Interviewer: The target is a bacterial DUF2442 domain-containing protein, possibly just one domain of it: MNPRVKTVVAKDDHTLELQFESGEVGIYDFNPHLEFGIFQELKDLDYFRQARVENGTVAWPNEQDVCPDTLYEGSLKLANRDQS

The starting binder is a nanobody, numbered sequentially along its chain: QVQLVESGGGLVQPGGRLRLSCAASGFTLPPYIMQWYRQSPGTERELVAAIELVEGMTDYGDSVKGRFTISRDNAKTTVYLEMNSLKPEDTATYYCSAYAGLVQYWGRGTQVTVSS

Structure prediction before any mutation:
Amino acid sequence: MNPRVKTVVAKDDHTLELQFESGEVGIYDFNPHLEFGIFQELKDLDYFRQARVENGTVAWPNEQDVCPDTLYEGSLKLANRDQS
Amino acid sequence: QVQLVESGGGLVQPGGRLRLSCAASGFTLPPYIMQWYRQSPGTERELVAAIELVEGMTDYGDSVKGRFTISRDNAKTTVYLEMNSLKPEDTATYYCSAYAGLVQYWGRGTQVTVSS
């Protein structure tokens, strides 16, 4: 079972910065999702920035969510460090 | 090295069908979304179909819905585009694309020509 999302920061380039319950930090490129019908609303950066963690994954107010396994498997993992 | 290799293009009559394949290899990070795009000379590339490889969610461009189907093999290293009821308007170079990490990768394309 993949680690679940603990925190999310939506970025202006349509990427998500994710911290997982494992302590891993990942960057997820959401741009390819924007072509899927349910996610087209997320093209608006003001709306995209409303991303929040719900039930171990990322969700938006109008009931868009992403499979937590997709977020983990598709994110680029950064070094698991306490400082940069 | 990362490679996306398209195959299955060709010349077909209107109403015909083709199956395109895109074989992915050389990825250090597995792709999580793969796509088919198409482009005719003098136009912008147009998204035809997309598949999210972890759960298998799909979506299609409006002009191909109901006629084209994207799918993947069990190993998630090859995606297919089944093209039915082909029209002259479907004539284009078809490109495979994959997202892995923060990078979008492209194949070289395969030509589909729908003509009498």

Where do they meet?

Designer: The nanobody covers the target's I27 to F39 stretch, including a helical turn at P32 and H33, and another stretch from C67 to L76. All structures and binding outcomes here are computer predictions, not measurements.

Interviewer: Tell me whether the Y32W variant gains or loses affinity for the target.

Designer: It is predicted to lose a great deal. The binder's Y32, in CDR1, lies against target Y28, P32 and G74 and hydrogen bonds to the D29 backbone. Tryptophan keeps that packing but bonds to the G74 backbone instead, and binder I33 loses target H33. The larger ring probably unsettles the fit, and tyrosine stays.

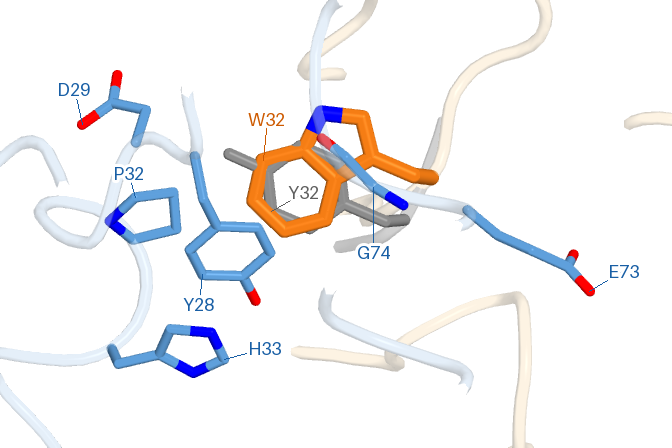
Y32W is shown with the old side chain gray, the new one orange, and target residues including D29, P32 and G74 blue. Each close-up shows one of several predicted models, with close polar atoms joined by dashes; some don't hold up in repeat predictions, and the text doesn't count them.

Interviewer: How does Y32Q stack up against the best design so far?

Designer: Far behind it in predicted binding. Glutamine can hydrogen bond, but has no ring to lay against target Y28, P32 and G74. The variant has no reliable bound arrangement, so blaming lost packing is an inference.

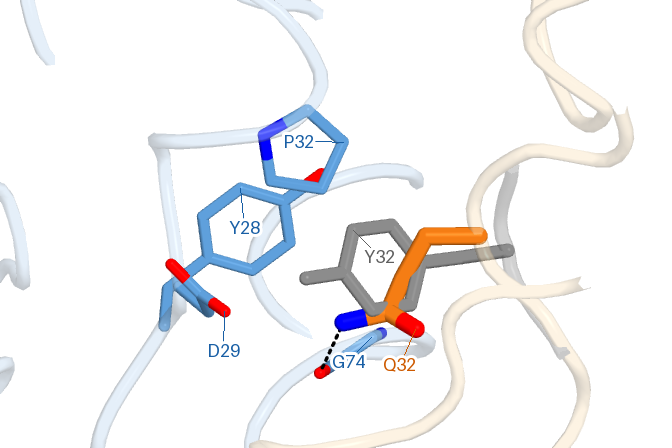
Y32Q is shown with target Y28, D29, P32 and G74.

Interviewer: Would Q35F, I51Y and Y99R together make binding weaker or stronger?

Designer: Much weaker, the prediction says, with no dependable placement. Beforehand, binder Q35 and I51 only graze target P32 and F36, respectively, while Y99 rests on P32. The new rings may crowd the interface, or arginine may suit the proline poorly, but their effects can't be separated.

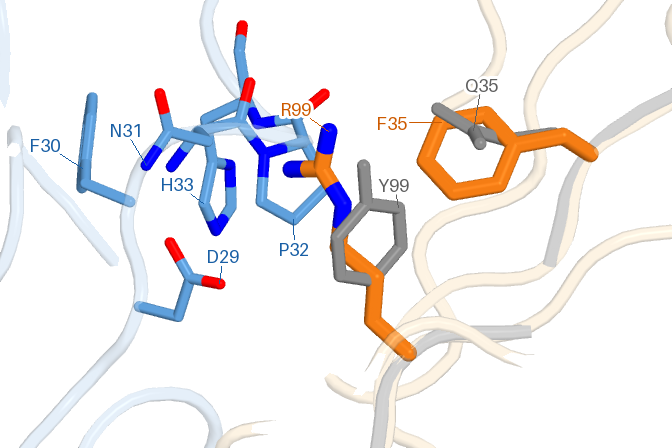
Y99R and Q35F are laid onto the earlier design's pose, beside target D29 through H33.

Interviewer: Does the variant with I33Y, E52S and Y99F gain or lose affinity?

Designer: It loses heavily in the prediction, and its position is uncertain. Binder I33 originally touches target P32 and H33, E52 hydrogen bonds to target T70, and Y99 meets P32. Serine may be too short to reach T70, though either aromatic substitution could also be responsible. The starting design stands.

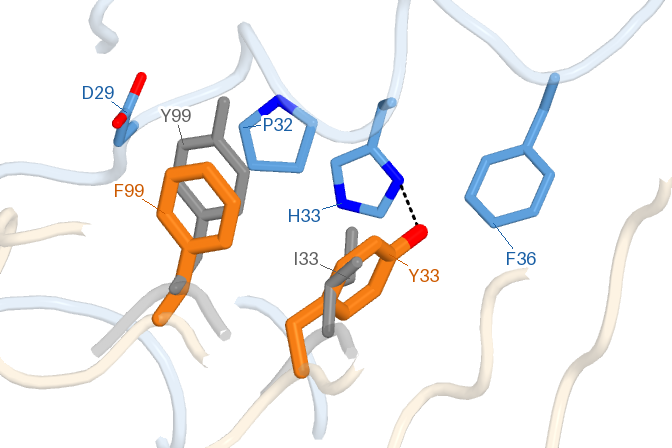
I33Y and Y99F appear with target D29, P32, H33 and F36.

Interviewer: How does A50Q compare with the best design so far?

Designer: Ahead of it in predicted binding. Binder A50, in CDR2, touches only target F36. Glutamine keeps that contact and reaches target P32, packing against it and hydrogen bonding to its backbone. That reach apparently outweighs the loss of binder D59's bond to the target G37 backbone. A50Q is carried forward.

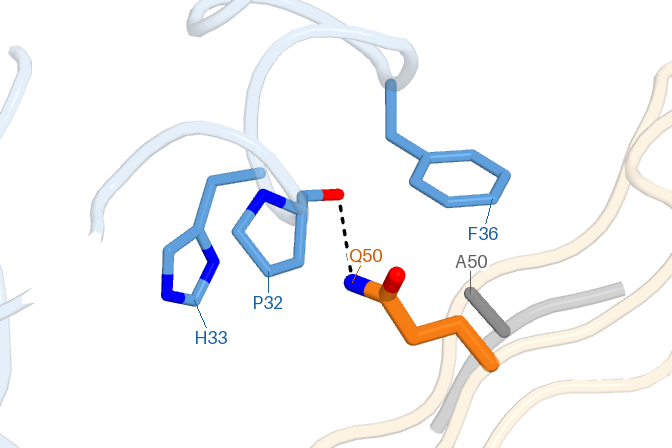
A50Q is shown with target P32, H33 and F36.

Interviewer: Would Q35M bind more weakly than that design, or more strongly?

Designer: Far more weakly, by the prediction, and without a settled placement. Binder Q35 hardly meets target P32, so its contacts don't explain the drop.

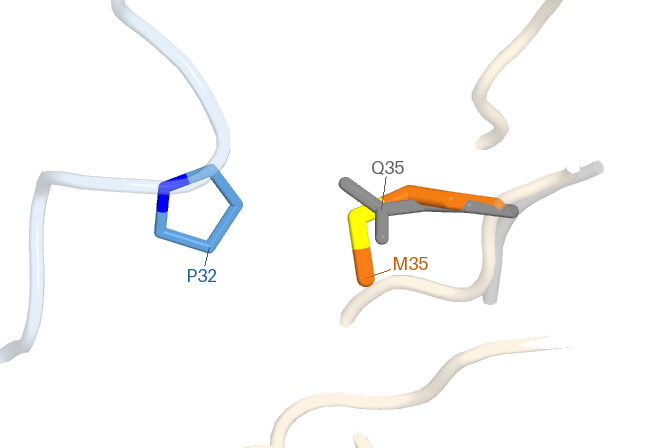
Q35M appears beside target P32.

Interviewer: Tell me whether combining Y32T, V54N and L102I gains or loses affinity.

Designer: Predicted affinity falls sharply, and no trustworthy complex emerges. The round removes the binder's ring from target Y28 and G74, puts a polar amide where valine meets target D69, T70 and E73, and changes the branching against target I27 and L76. Earlier rounds make position 32 a suspect, but this one doesn't isolate it.

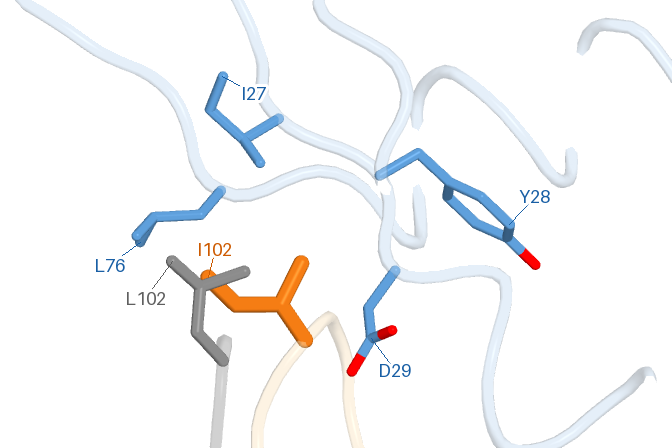
L102I is shown with target I27, Y28, D29 and L76.

Interviewer: How does I33L stack up against the best design so far?

Designer: Far behind in modelled binding, with no clear docking position. Leucine is as large and about as hydrophobic as isoleucine, but branches farther from the backbone. That suggests the surface at target P32 and H33 is sensitive to shape.

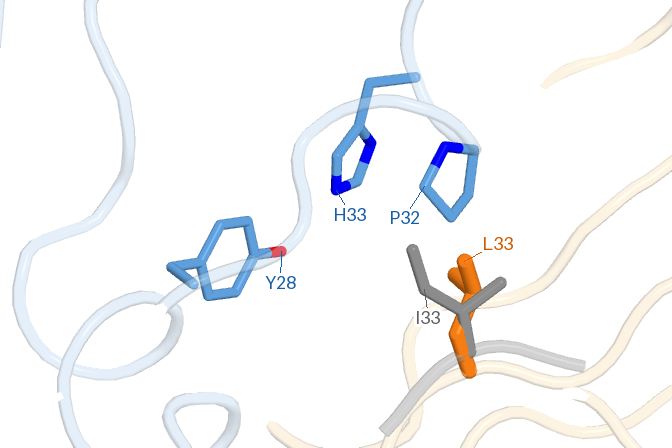
I33L appears with target Y28, P32 and H33.

Interviewer: Would Y99W make binding weaker or stronger?

Designer: Stronger, according to the prediction. The binder's CDR3 tyrosine rests on target P32, whereas tryptophan spans both P32 and D29. Aromatic faces pack well against proline, and the broader ring plausibly covers more of this patch. Y99W is kept alongside A50Q.

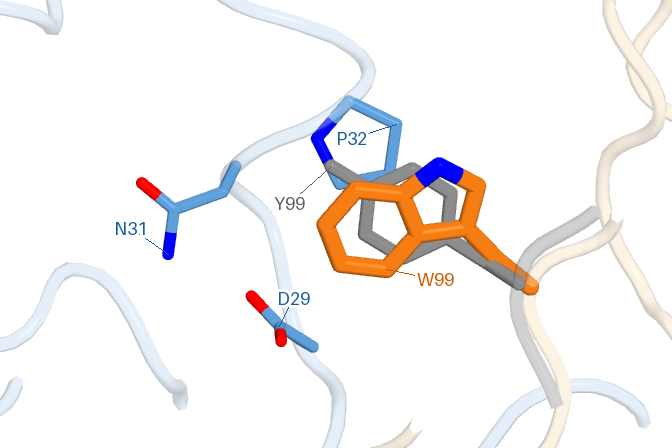
Y99W is shown with target D29, N31 and P32.

Interviewer: Do E52D, D59Y and G101E together gain or lose affinity?

Designer: They are predicted to lose a lot, leaving no credible placement. Shortening binder E52 could break its bond to target T70, and tyrosine adds bulk where D59 meets target F36. Binder G101 just brushes target D29 and L76, so glutamate there might be repelled by D29. Any of these could contribute.

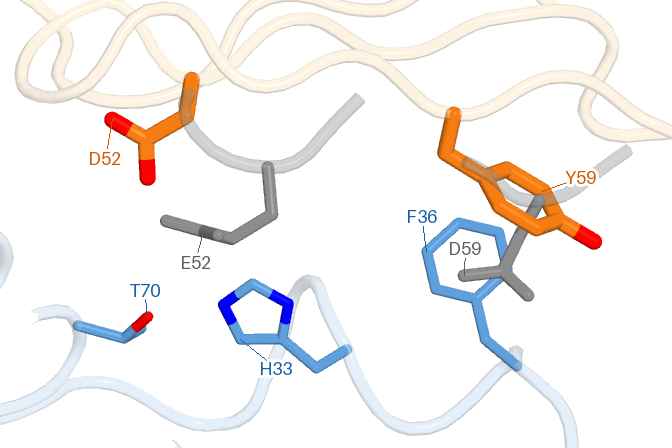
D59Y and E52D appear with target H33, F36 and T70.

Interviewer: How does a variant with I33F, V54I and E55S compare with the best design so far?

Designer: Ahead of it in computed binding. Binder F33 still meets target P32 and H33, and I54 still meets D69, T70 and E73, each with more nonpolar surface. S55 keeps the contact with target C67 while removing a negative charge near target D69, which may ease repulsion.

Elsewhere, binder Y32 regains target P32, E52 picks up H33, and W99 picks up N31, while binder Q50 loses both its bond and its packing with P32. All three substitutions are carried forward, though none can take the credit alone.

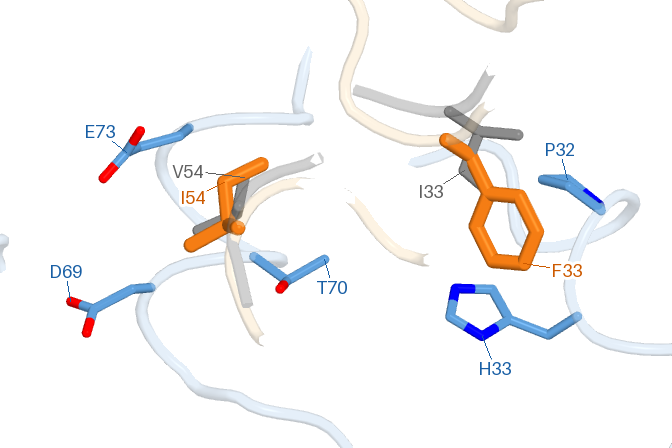
V54I and I33F are shown with target P32, H33, D69, T70 and E73.

Interviewer: Would L29Y bind more weakly or more strongly?

Designer: Probably neither, as the predictions are roughly equal. Binder L29 only skims target L76, and tyrosine packs against it properly. The added contact brings no evident benefit, so leucine stays.

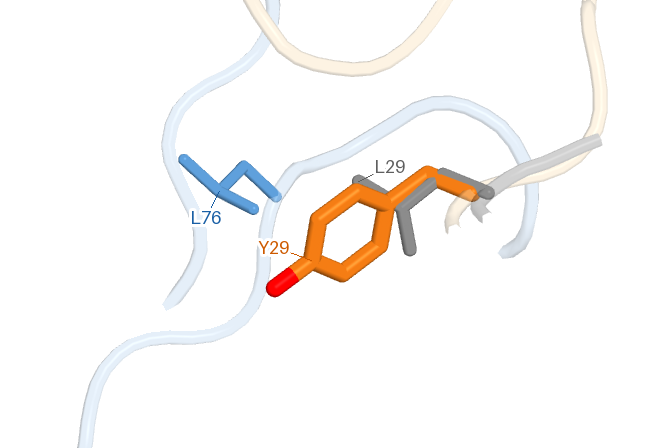
L29Y appears beside target L76.

Interviewer: Tell me whether Y32T alone gains or loses affinity.

Designer: It loses a large amount of predicted affinity. Threonine retains target G74 but gives up Y28, P32 and the D29 backbone bond. Binder E52, S55 and W99 also shed contacts, although Q50 recovers its bond to target P32 and L102 reaches target D29. A short hydroxyl side chain seems unable to bridge the site as tyrosine does.

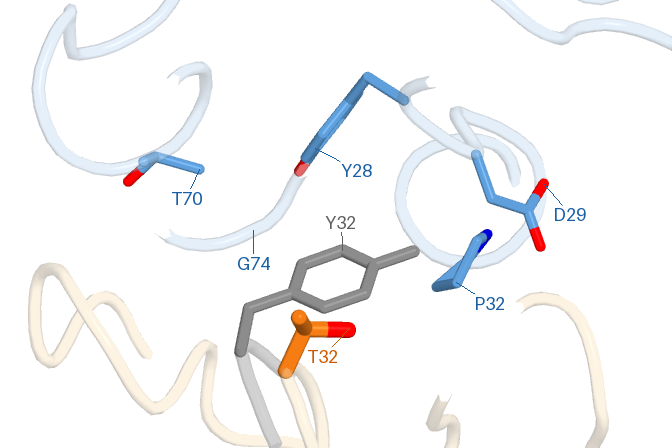
Y32T is shown with target Y28, D29, P32, T70 and G74.

Interviewer: Where does F33L stand against the best design so far?

Designer: Far behind it in predicted binding. Leucine holds target P32 but loses H33, and binder Y32, I54 and W99 lose target P32, T70 and N31, respectively. Isoleucine and phenylalanine both reach H33, so that contact may help seat the surrounding loops.

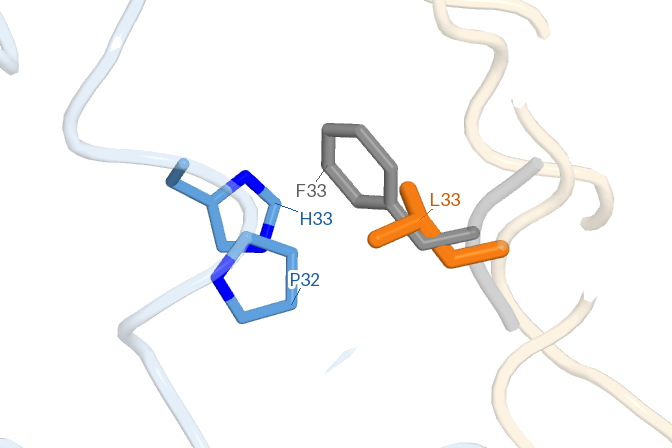
F33L appears with target P32 and H33.

Interviewer: Would L29A, Y32E and D59S together make binding weaker or stronger?

Designer: Much weaker is the expectation, with no convincing bound arrangement. Glutamate replaces the binder's ring with a negative charge near target D29, a likely problem given the other position 32 variants. Shrinking the side chains near target L76 and F36 may also matter.

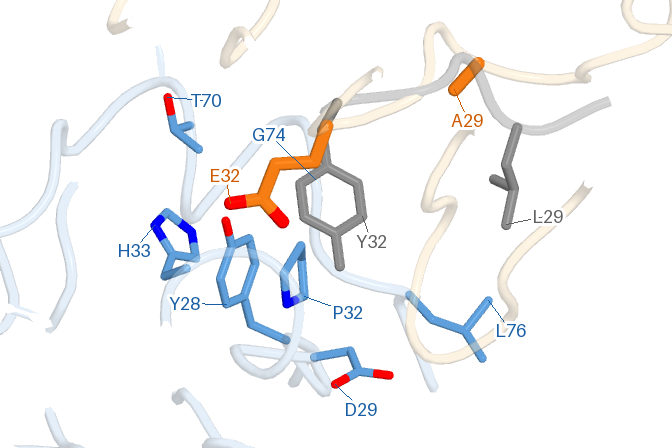
Y32E and L29A are laid onto the earlier design's pose, with target residues including Y28, D29, G74 and L76.

Interviewer: Does S55D gain or lose affinity?

Designer: It loses predicted affinity. Both side chains touch target C67, so packing doesn't explain it. The earlier glutamate here sits near target D69, and aspartate may bring back that repulsion. Serine stays.

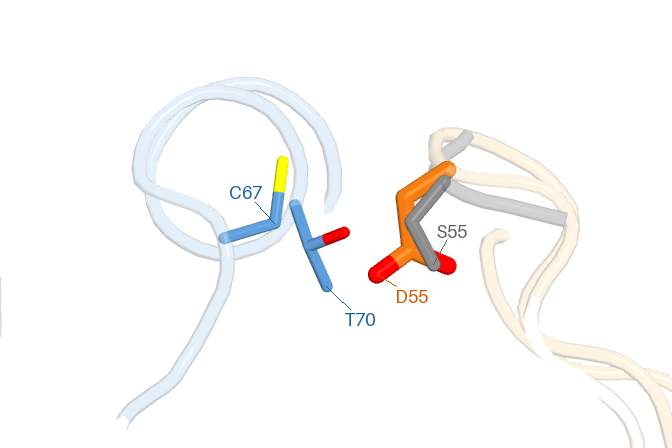
S55D is shown with target C67 and T70.

Interviewer: How does W99Y stack up against the best design so far?

Designer: Roughly level in predicted binding. Tyrosine loses target N31, and binder Y32 loses P32. But Y99 now covers target D29 as well as P32, which may be why tryptophan's earlier advantage fades in these surroundings. Tryptophan is retained.

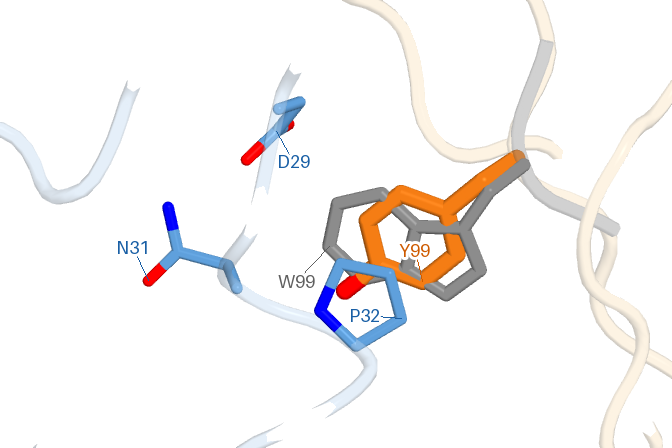
W99Y appears with target D29, N31 and P32.

Interviewer: Which design comes out best overall?

Designer: The one carrying I33F, A50Q, V54I, E55S and Y99W, which is predicted to bind far better than the start, with a confidently modelled interface: QVQLVESGGGLVQPGGRLRLSCAASGFTLPPYFMQWYRQSPGTERELVAQIELISGMTDYGDSVKGRFTISRDNAKTTVYLEMNSLKPEDTATYYCSAWAGLVQYWGRGTQVTVSS

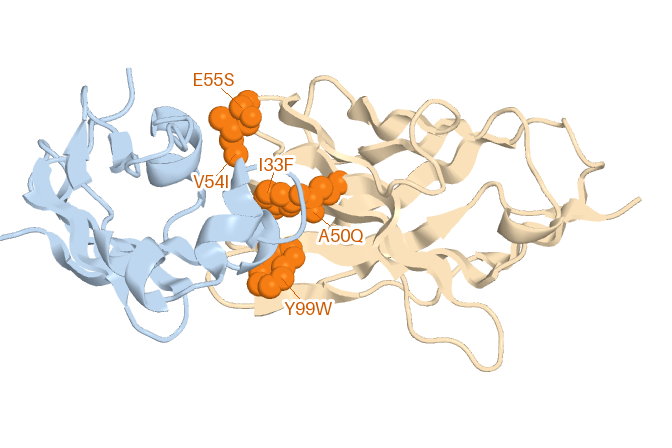
The whole final complex shows the target in pale blue and the binder in pale orange, with side chains that differ from the start as orange spheres.

Interviewer: What does this target want from a binder?

Designer: The predictions favor aromatic side chains around target P32. Binder position 32 wants tyrosine, which combines ring packing with a bond to the target D29 backbone. Position 33 suits phenylalanine or isoleucine, reaching target H33, and 99 suits tryptophan, with tyrosine comparable in the final setting.

In CDR2, they favor glutamine at 50 against target F36 and neutral serine at 55 beside C67. Glutamate at 52 bonds to target T70, and isoleucine at 54 lies along the same helix, though neither is tested alone. The predictions argue against replacing binder Y32, and against leucine at 33, methionine at 35 or an acidic side chain at 55.